The target is probable nucleoredoxin 1 isoform X1 from Pistacia vera, possibly just one domain of it: MVTVTDMIDGVLIRSECLQATVDELEDKIIGLYFASASCPRSQRFTPILVQTYNEIISKDKFEIILVSLDNDEESFHGYFFTMSWLAIPHSNETARHGLKSLYSVQETPHLIILSKEGDVMNSIGHFLVAGFGSLAYPFTKDTIKELKDEEEAQKKNQTLRTILATPS

The starting design is a helical minibinder of 88 residues: MSEDEFWDKLEEKIEELEEELEERDEENEEAELFFSMARNFIRRYRKRFSKDPRLRENFLQYLKEELSDGGKKYFGDDGFEELFEEVI

Predicted starting complex, target first:
Amino acid sequence: MVTVTDMIDGVLIRSECLQATVDELEDKIIGLYFASASCPRSQRFTPILVQTYNEIISKDKFEIILVSLDNDEESFHGYFFTMSWLAIPHSNETARHGLKSLYSVQETPHLIILSKEGDVMNSIGHFLVAGFGSLAYPFTKDTIKELKDEEEAQKKNQTLRTILATPS
Amino acid sequence: MSEDEFWDKLEEKIEELEEELEERDEENEEAELFFSMARNFIRRYRKRFSKDPRLRENFLQYLKEELSDGGKKYFGDDGFEELFEEVI
């Protein structure tokens, strides 16, 4: 978390234009959400992420930080209004561009999952959210492995039911 | 086409492409993750979001774009876009 908090310069904003500090990130798994209002895929993914975020925070500690790639502040604020987490102030271009470069983000939407210690747990959080929703939390390798193992077990059980139900 | 028929056909097409991928001599973790995302998104969509027409449309458009891009990337012209035209 030190690298991210150093780049953020201590100030975040919450929905409805309330300020927040990096202290709100303490002891939380963090999602860095790279998105822009002009990206149709970002627009379509955001509602999925909002639902997942709301489900996770009802039971566990989790925070998302929007790293906007919009070119202007009005696009940023209009889009951020549809979200329910934190954002880097759009005026903080150094943090926004620095984080994009640090995590090698090429396309949006993109979700980087950081551990409570600030280490990258995975760089494919958007796929995990789309596929597993809140079940992907806490996004660890073990959790993802368990979800994939359950998927394979369900696939085998479905095949057996089809075979046993097929008339001969 | 009914909605259940659409989902069944979509799942069948994904399974066919997965089988084609397995017949290749190369392991492709990116492609495996792509299909895992698609299957689980379909499962979540069919049961958790079907009561809200605007969420349904948004999720179908997202899925159409992701499957079309991934299908072209790994298999060329796979026909995903045509399948979605009956529901979007």

The prediction gives this design no reliable placement on the target, so it enters as the baseline without defined contacts. All structures and binding outcomes here come from computation, and none has been measured.

What happens when the binder takes R to M at position 39, F to Y at 41, E to D at 66 and D to F at 69? The first two lie in helix 2 and the others in helix 3, all without established partners. The variant ranks lower and is dropped. Its placement remains uncertain, so contacts cannot explain the decline.

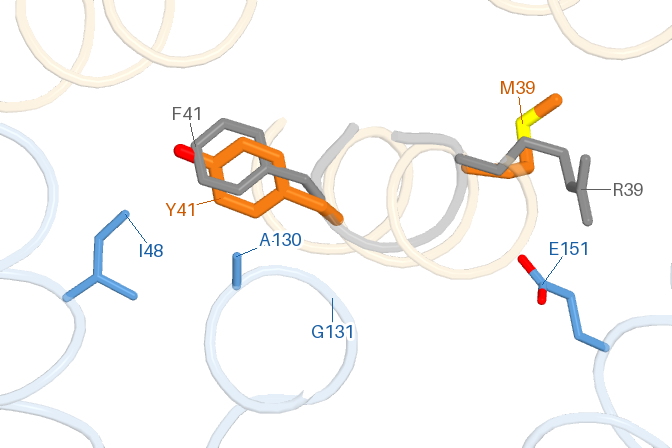
F to Y at position 41 and R to M at 39 are shown with old side chains gray, new ones orange and target I48, A130, G131 and E151 blue. Here and below, any dashes link polar atoms that lie close in one sampled model; the text counts only contacts that most of the models share.

How does Q to L at position 61 fare? It replaces a polar helix 3 residue, whose partners are unknown, with a hydrophobic one. Predicted affinity is lower, and the baseline stands. The leucine brings no dependable docking to interpret.

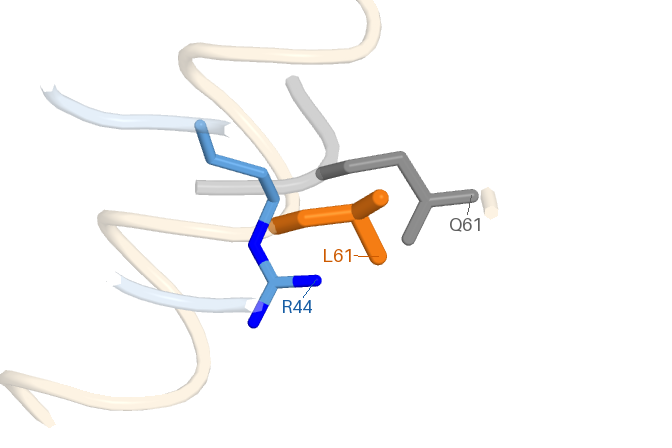
Q to L at position 61 is shown with target R44.

What about R to L at position 44? This removes a positive charge from helix 2, where the arginine has no assigned contact. The substitution is predicted to weaken binding and is discarded. With neither version firmly placed, the cause is unclear.

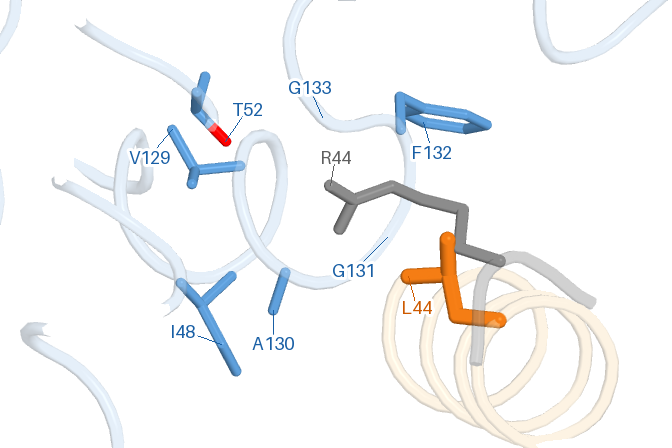
R to L at position 44 is shown with target I48, T52 and V129 through G133.

What does E to D at position 65 do? It shortens an acidic side chain in helix 3 that has no known partner. The ranking is about the same, so the baseline is retained. D65 does lie against target R41 and form salt bridges with target R41 and R44, but this pairing of opposite charges brings no clear advantage.

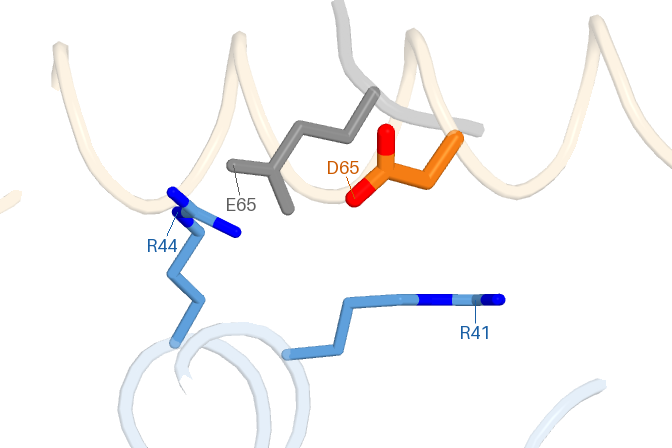
E to D at position 65 is shown with target R41 and R44.

How does the design respond to S to F at position 36? A small helix 2 residue without defined contacts gives way to an aromatic ring. This is predicted to strengthen binding and becomes the baseline. The binder now has a credible placement, with F36 nestled against target F132, L147, K148 and E151. The ring probably supplies an anchor by covering hydrophobic side chains and the carbon stems of the charged ones.

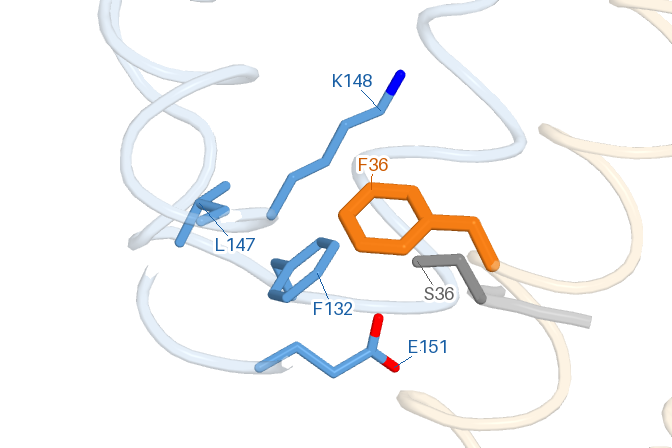
S to F at position 36 is shown with target F132, L147, K148 and E151.

What follows from Y to L at position 45, F to M at 59, Y to H at 62 and E to Y at 65? Y45 in helix 2 grazes target I48 and A130. In helix 3, F59 meets target I48, Y62 covers target R44, F45, I48 and A130, and E65 touches target R41 and forms a salt bridge with target R44. Predicted affinity is far lower, and the set is rejected. Reliable docking disappears, plausibly because aromatic packing and a charge pair are disturbed together.

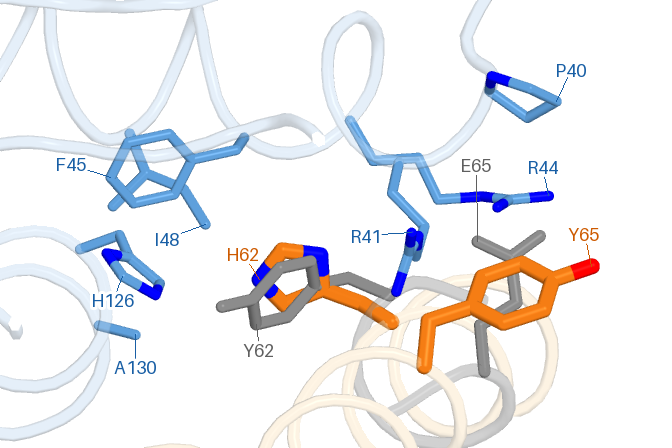
Y to H at position 62 and E to Y at 65 are shown with target residues including R41, R44, F45, I48 and A130.

And Y to T at position 62 alone? This helix 3 tyrosine spans target R44, F45, I48 and A130. The variant ranks far lower, so tyrosine stays. The binder again loses its defined placement, suggesting that threonine is too short to fill this patch. Its branched side chain also tends to suit helices poorly.

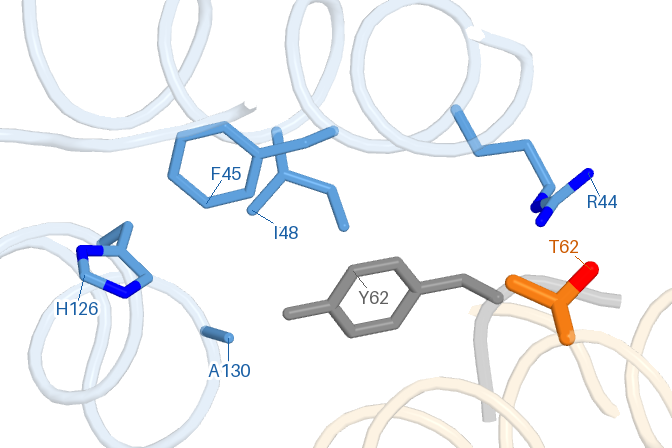
Y to T at position 62 is shown with target R44, F45, I48, H126 and A130.

What is the effect of D to S at position 77? The aspartate sits in a binder loop and has no lasting contact with the target. Predicted affinity is essentially unchanged, and the substitution is not kept. Serine finds no partner either, consistent with a position outside the interface.

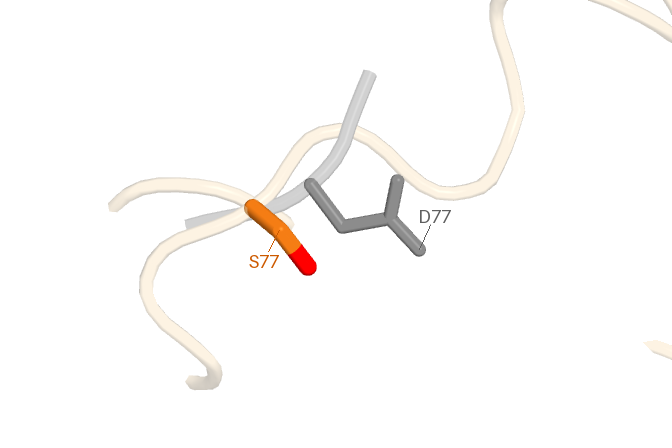
D to S at position 77 is shown with no target residue close enough to draw.

How do F to M at position 41, L to F at 55, Q to L at 61 and E to D at 65 perform together? F41 in helix 2 touches target A130. In helix 3, L55 has no steady partner, Q61 rests on target R44, and E65 meets target R41 while pairing with the charge of target R44.

The combination ranks higher, and all four substitutions enter the baseline. M41, L61 and D65 preserve their predecessors' contacts, while F55 reaches target P47, I48 and Q51. That added packing is a plausible source of the gain, though this round cannot separate the four. The changes at 61 and 65 did not help individually in the starting design.

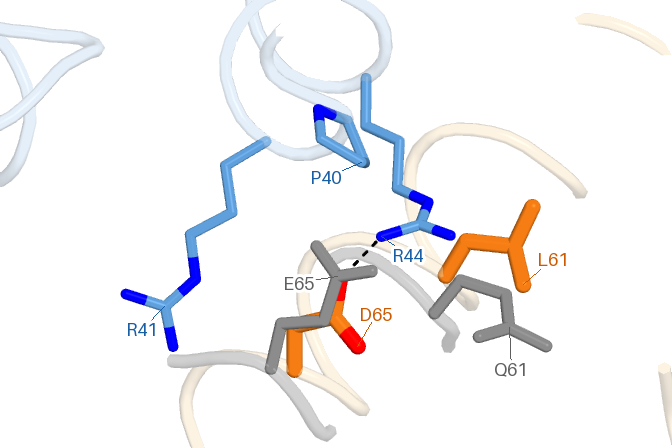
E to D at position 65 and Q to L at 61 are shown with target P40, R41 and R44.

What comes of F to Y at position 36, N to S at 40, R to Y at 48 and F to R at 49? In helix 2, F36 lies against target F132, L147, K148 and E151, and N40 against target G131 and F132. In the following loop, R48 brushes target E55 and F49 has no stable target contact.

The set is predicted to weaken binding greatly and is discarded. Y36 loses target L147, while S40 keeps its neighbors and adds a hydrogen bond to target E151. Neither new loop residue engages the target. A hydroxyl may fit poorly at 36, but the other substitutions could equally be responsible.

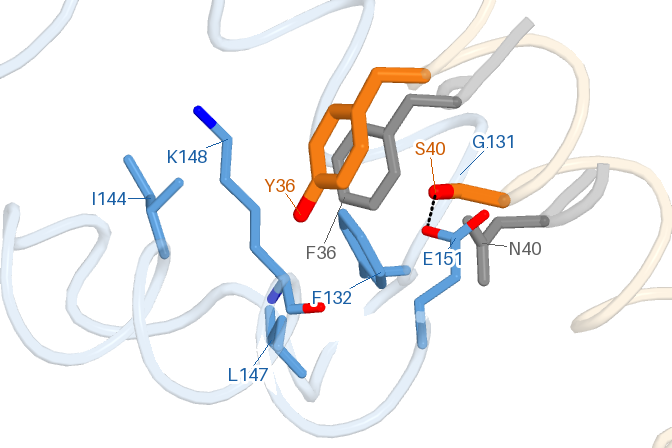
F to Y at position 36 and N to S at 40 are shown with target residues including G131, F132, L147, K148 and E151.

How does Y to T at position 62 play out in the current baseline? The tyrosine still covers target R44, F45, I48 and A130. Predicted affinity is lower, and tyrosine is retained. This time the binder stays docked, but T62 reaches only target I48. Binder Y45, D65 and E66 gain contacts with target A130, R41 and F127 respectively, while binder N40 loses target G131. These adjustments apparently cannot replace the ring.

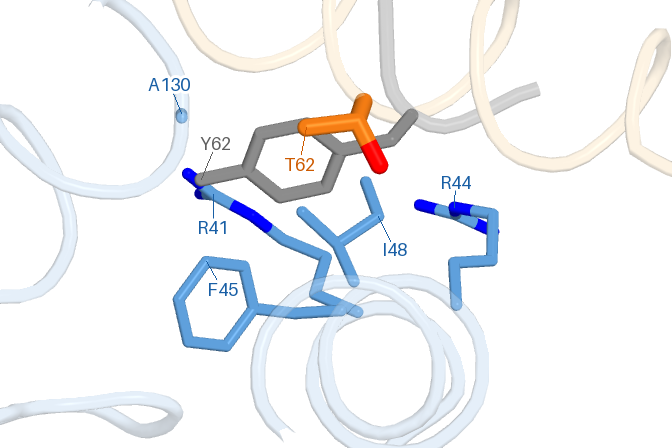
Y to T at position 62 is shown with target R41, R44, F45, I48 and A130.

What results from R to A at position 39, F to M at 55, Y to F at 62 and D to N at 69? R39 in helix 2 forms a salt bridge with target E151, though it sits near the like charge of target K155. In helix 3, F55 meets target P47, I48 and Q51, Y62 holds its patch around target F45, and D69 pairs with target R41.

The variant ranks far lower and is set aside. It has no trustworthy placement, perhaps because both helices lose charge pairing as the ring at 55 goes. Whether phenylalanine alone could serve at 62 remains open.

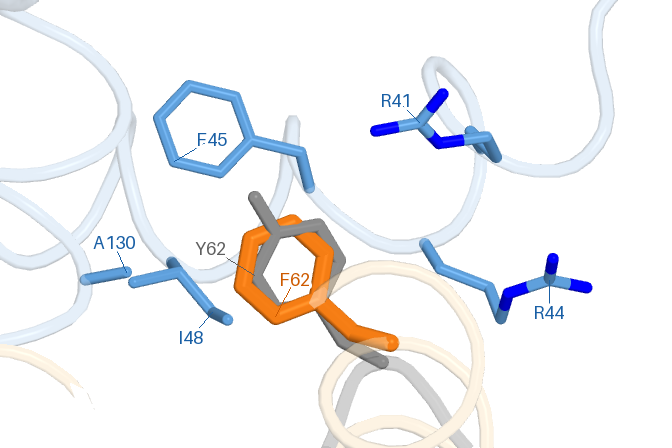
Y to F at position 62 is shown with target R41, R44, F45, I48 and A130.

What does M to K at position 41 bring? This helix 2 methionine sits against target A130. Binding is predicted to weaken sharply, so methionine stays. Docking becomes uncertain. Phenylalanine and methionine both offer this alanine a nonpolar surface, whereas lysine probably puts a charge where it is costly to bury.

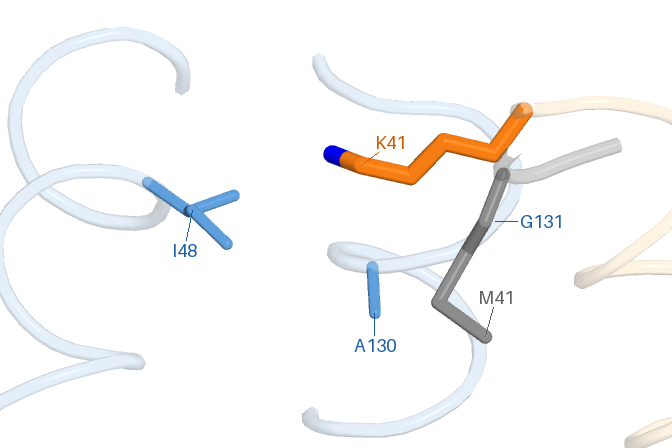
M to K at position 41 is shown with target I48, A130 and G131.

And K to M at position 64? The lysine lies in helix 3 without a consistent target contact. Predicted affinity is far higher, making this the new baseline. M64 has no steady target partner either. Instead, binder F34 gains target F127, binder M37 gains target A130, and binder R44 forms a hydrogen bond to the backbone of target V129, while binder Y62 loses target A130. Methionine may help settle the binder's helices, but the contacts do not establish how.

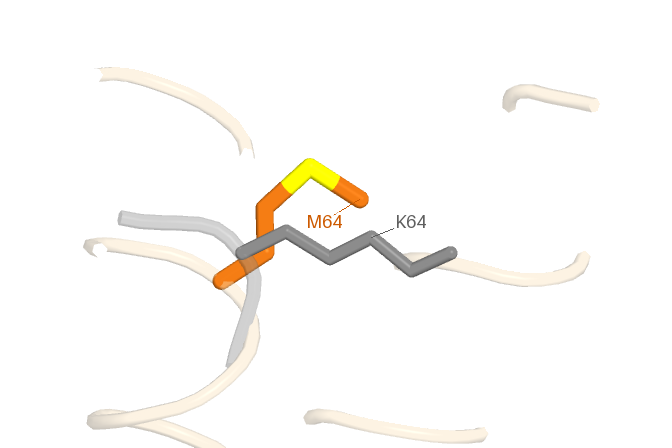
K to M at position 64 is shown with no target residue near enough to draw.

How does F to L at position 35 turn out? This helix 2 ring makes no persistent contact with the target. The variant ranks far lower and is dropped. L35 also has no partner, yet the contacts just gained by binder F34, M37 and R44 vanish. Binder M37 shifts to target L128 and F132, and binder Y62 regains target A130. The ring at 35 may support the fold that positions its neighbors.

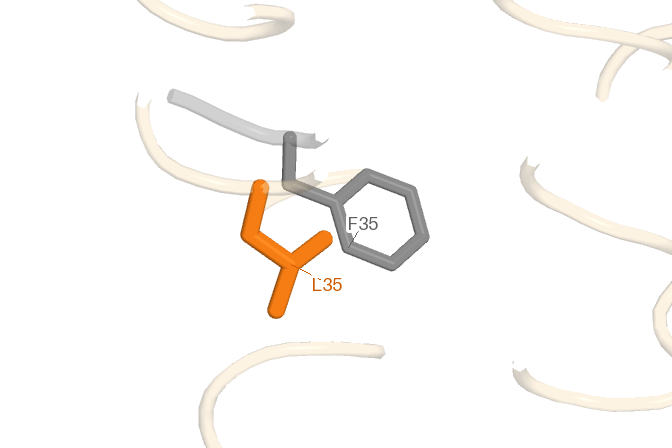
F to L at position 35 is shown with no target residue within drawing range.

What about F to Y at position 55? This adds a hydroxyl to the helix 3 ring that rests on target P47, I48 and Q51. Predicted affinity falls steeply, and phenylalanine remains. Y55 has no steady hold on the target. Binder F34 and M37 lose target F127 and A130, and binder N58 loses its hydrogen bond to the backbone of target R44, although binder Y62 recovers target A130. The hydroxyl probably adds bulk or polarity that this spot accommodates poorly.

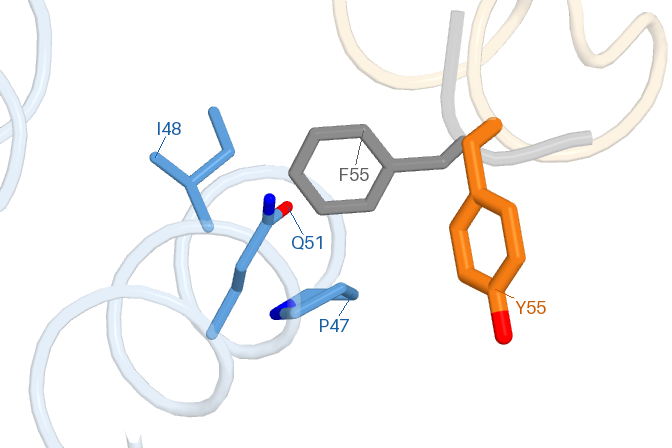
F to Y at position 55 is shown with target P47, I48 and Q51.

What happens with R to Y at position 43? This helix 2 arginine forms a hydrogen bond with target Q154. The substitution is predicted to weaken binding substantially and is not adopted. Y43 finds no stable partner. Binder E66 gains contact with target R41, but binder F34, M37 and F55 lose target F127, A130 and I48 respectively. Arginine's flexible reach may secure an edge that the rigid ring cannot.

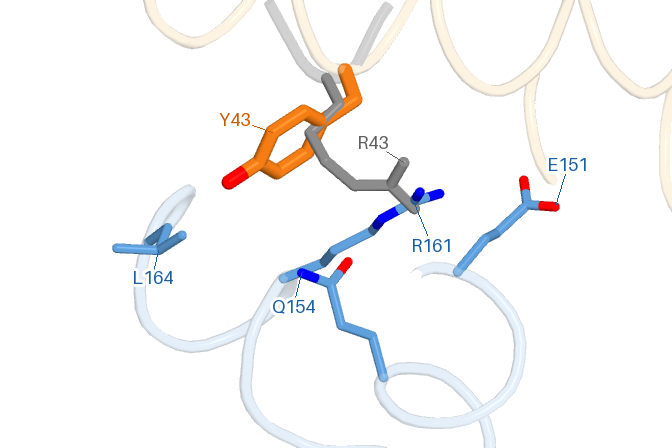
R to Y at position 43 is shown with target E151, Q154, R161 and L164.

The best design overall carries S to F at position 36, F to M at 41, L to F at 55, Q to L at 61, K to M at 64 and E to D at 65. It ranks far higher than the start, and its interface is predicted with confidence.

Its sequence is: MSEDEFWDKLEEKIEELEEELEERDEENEEAELFFFMARNMIRRYRKRFSKDPRFRENFLLYLMDELSDGGKKYFGDDGFEELFEEVI

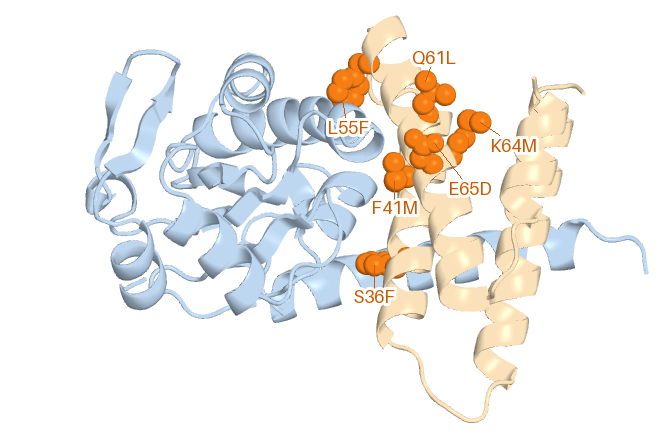
The whole final complex is shown with the target pale blue, the binder pale orange and side chains that differ from the start as orange spheres.

For this target, the predictions favor two helices with nonpolar anchors bordered by polar contacts. On binder helix 2, they favor phenylalanine at 36 against target F132 and L147, and a hydrophobic residue at 41 against target A130. Binder L33, F34 and M37 extend that surface across target I124, F127 and A130. Binder R43 reaches target Q154, binder R39 and N40 engage target E151, and binder R44 forms hydrogen bonds to the backbone of target V129 and A130.

On binder helix 3, they favor phenylalanine at 55 against target P47, I48 and Q51, and a large ring, here tyrosine, at 62 against target R41, R44, F45 and I48. Acidic residues at binder positions 65, 66 and 69 complement target R41 and R44, though their individual value is not established. Binder F35 and M64 are also favored despite lacking steady target contacts.

The predictions argue against shrinking the binder's rings at 35 or 62, placing lysine at 41 or 64, adding a hydroxyl to the ring at 55, or trading the arginine at 43 for tyrosine.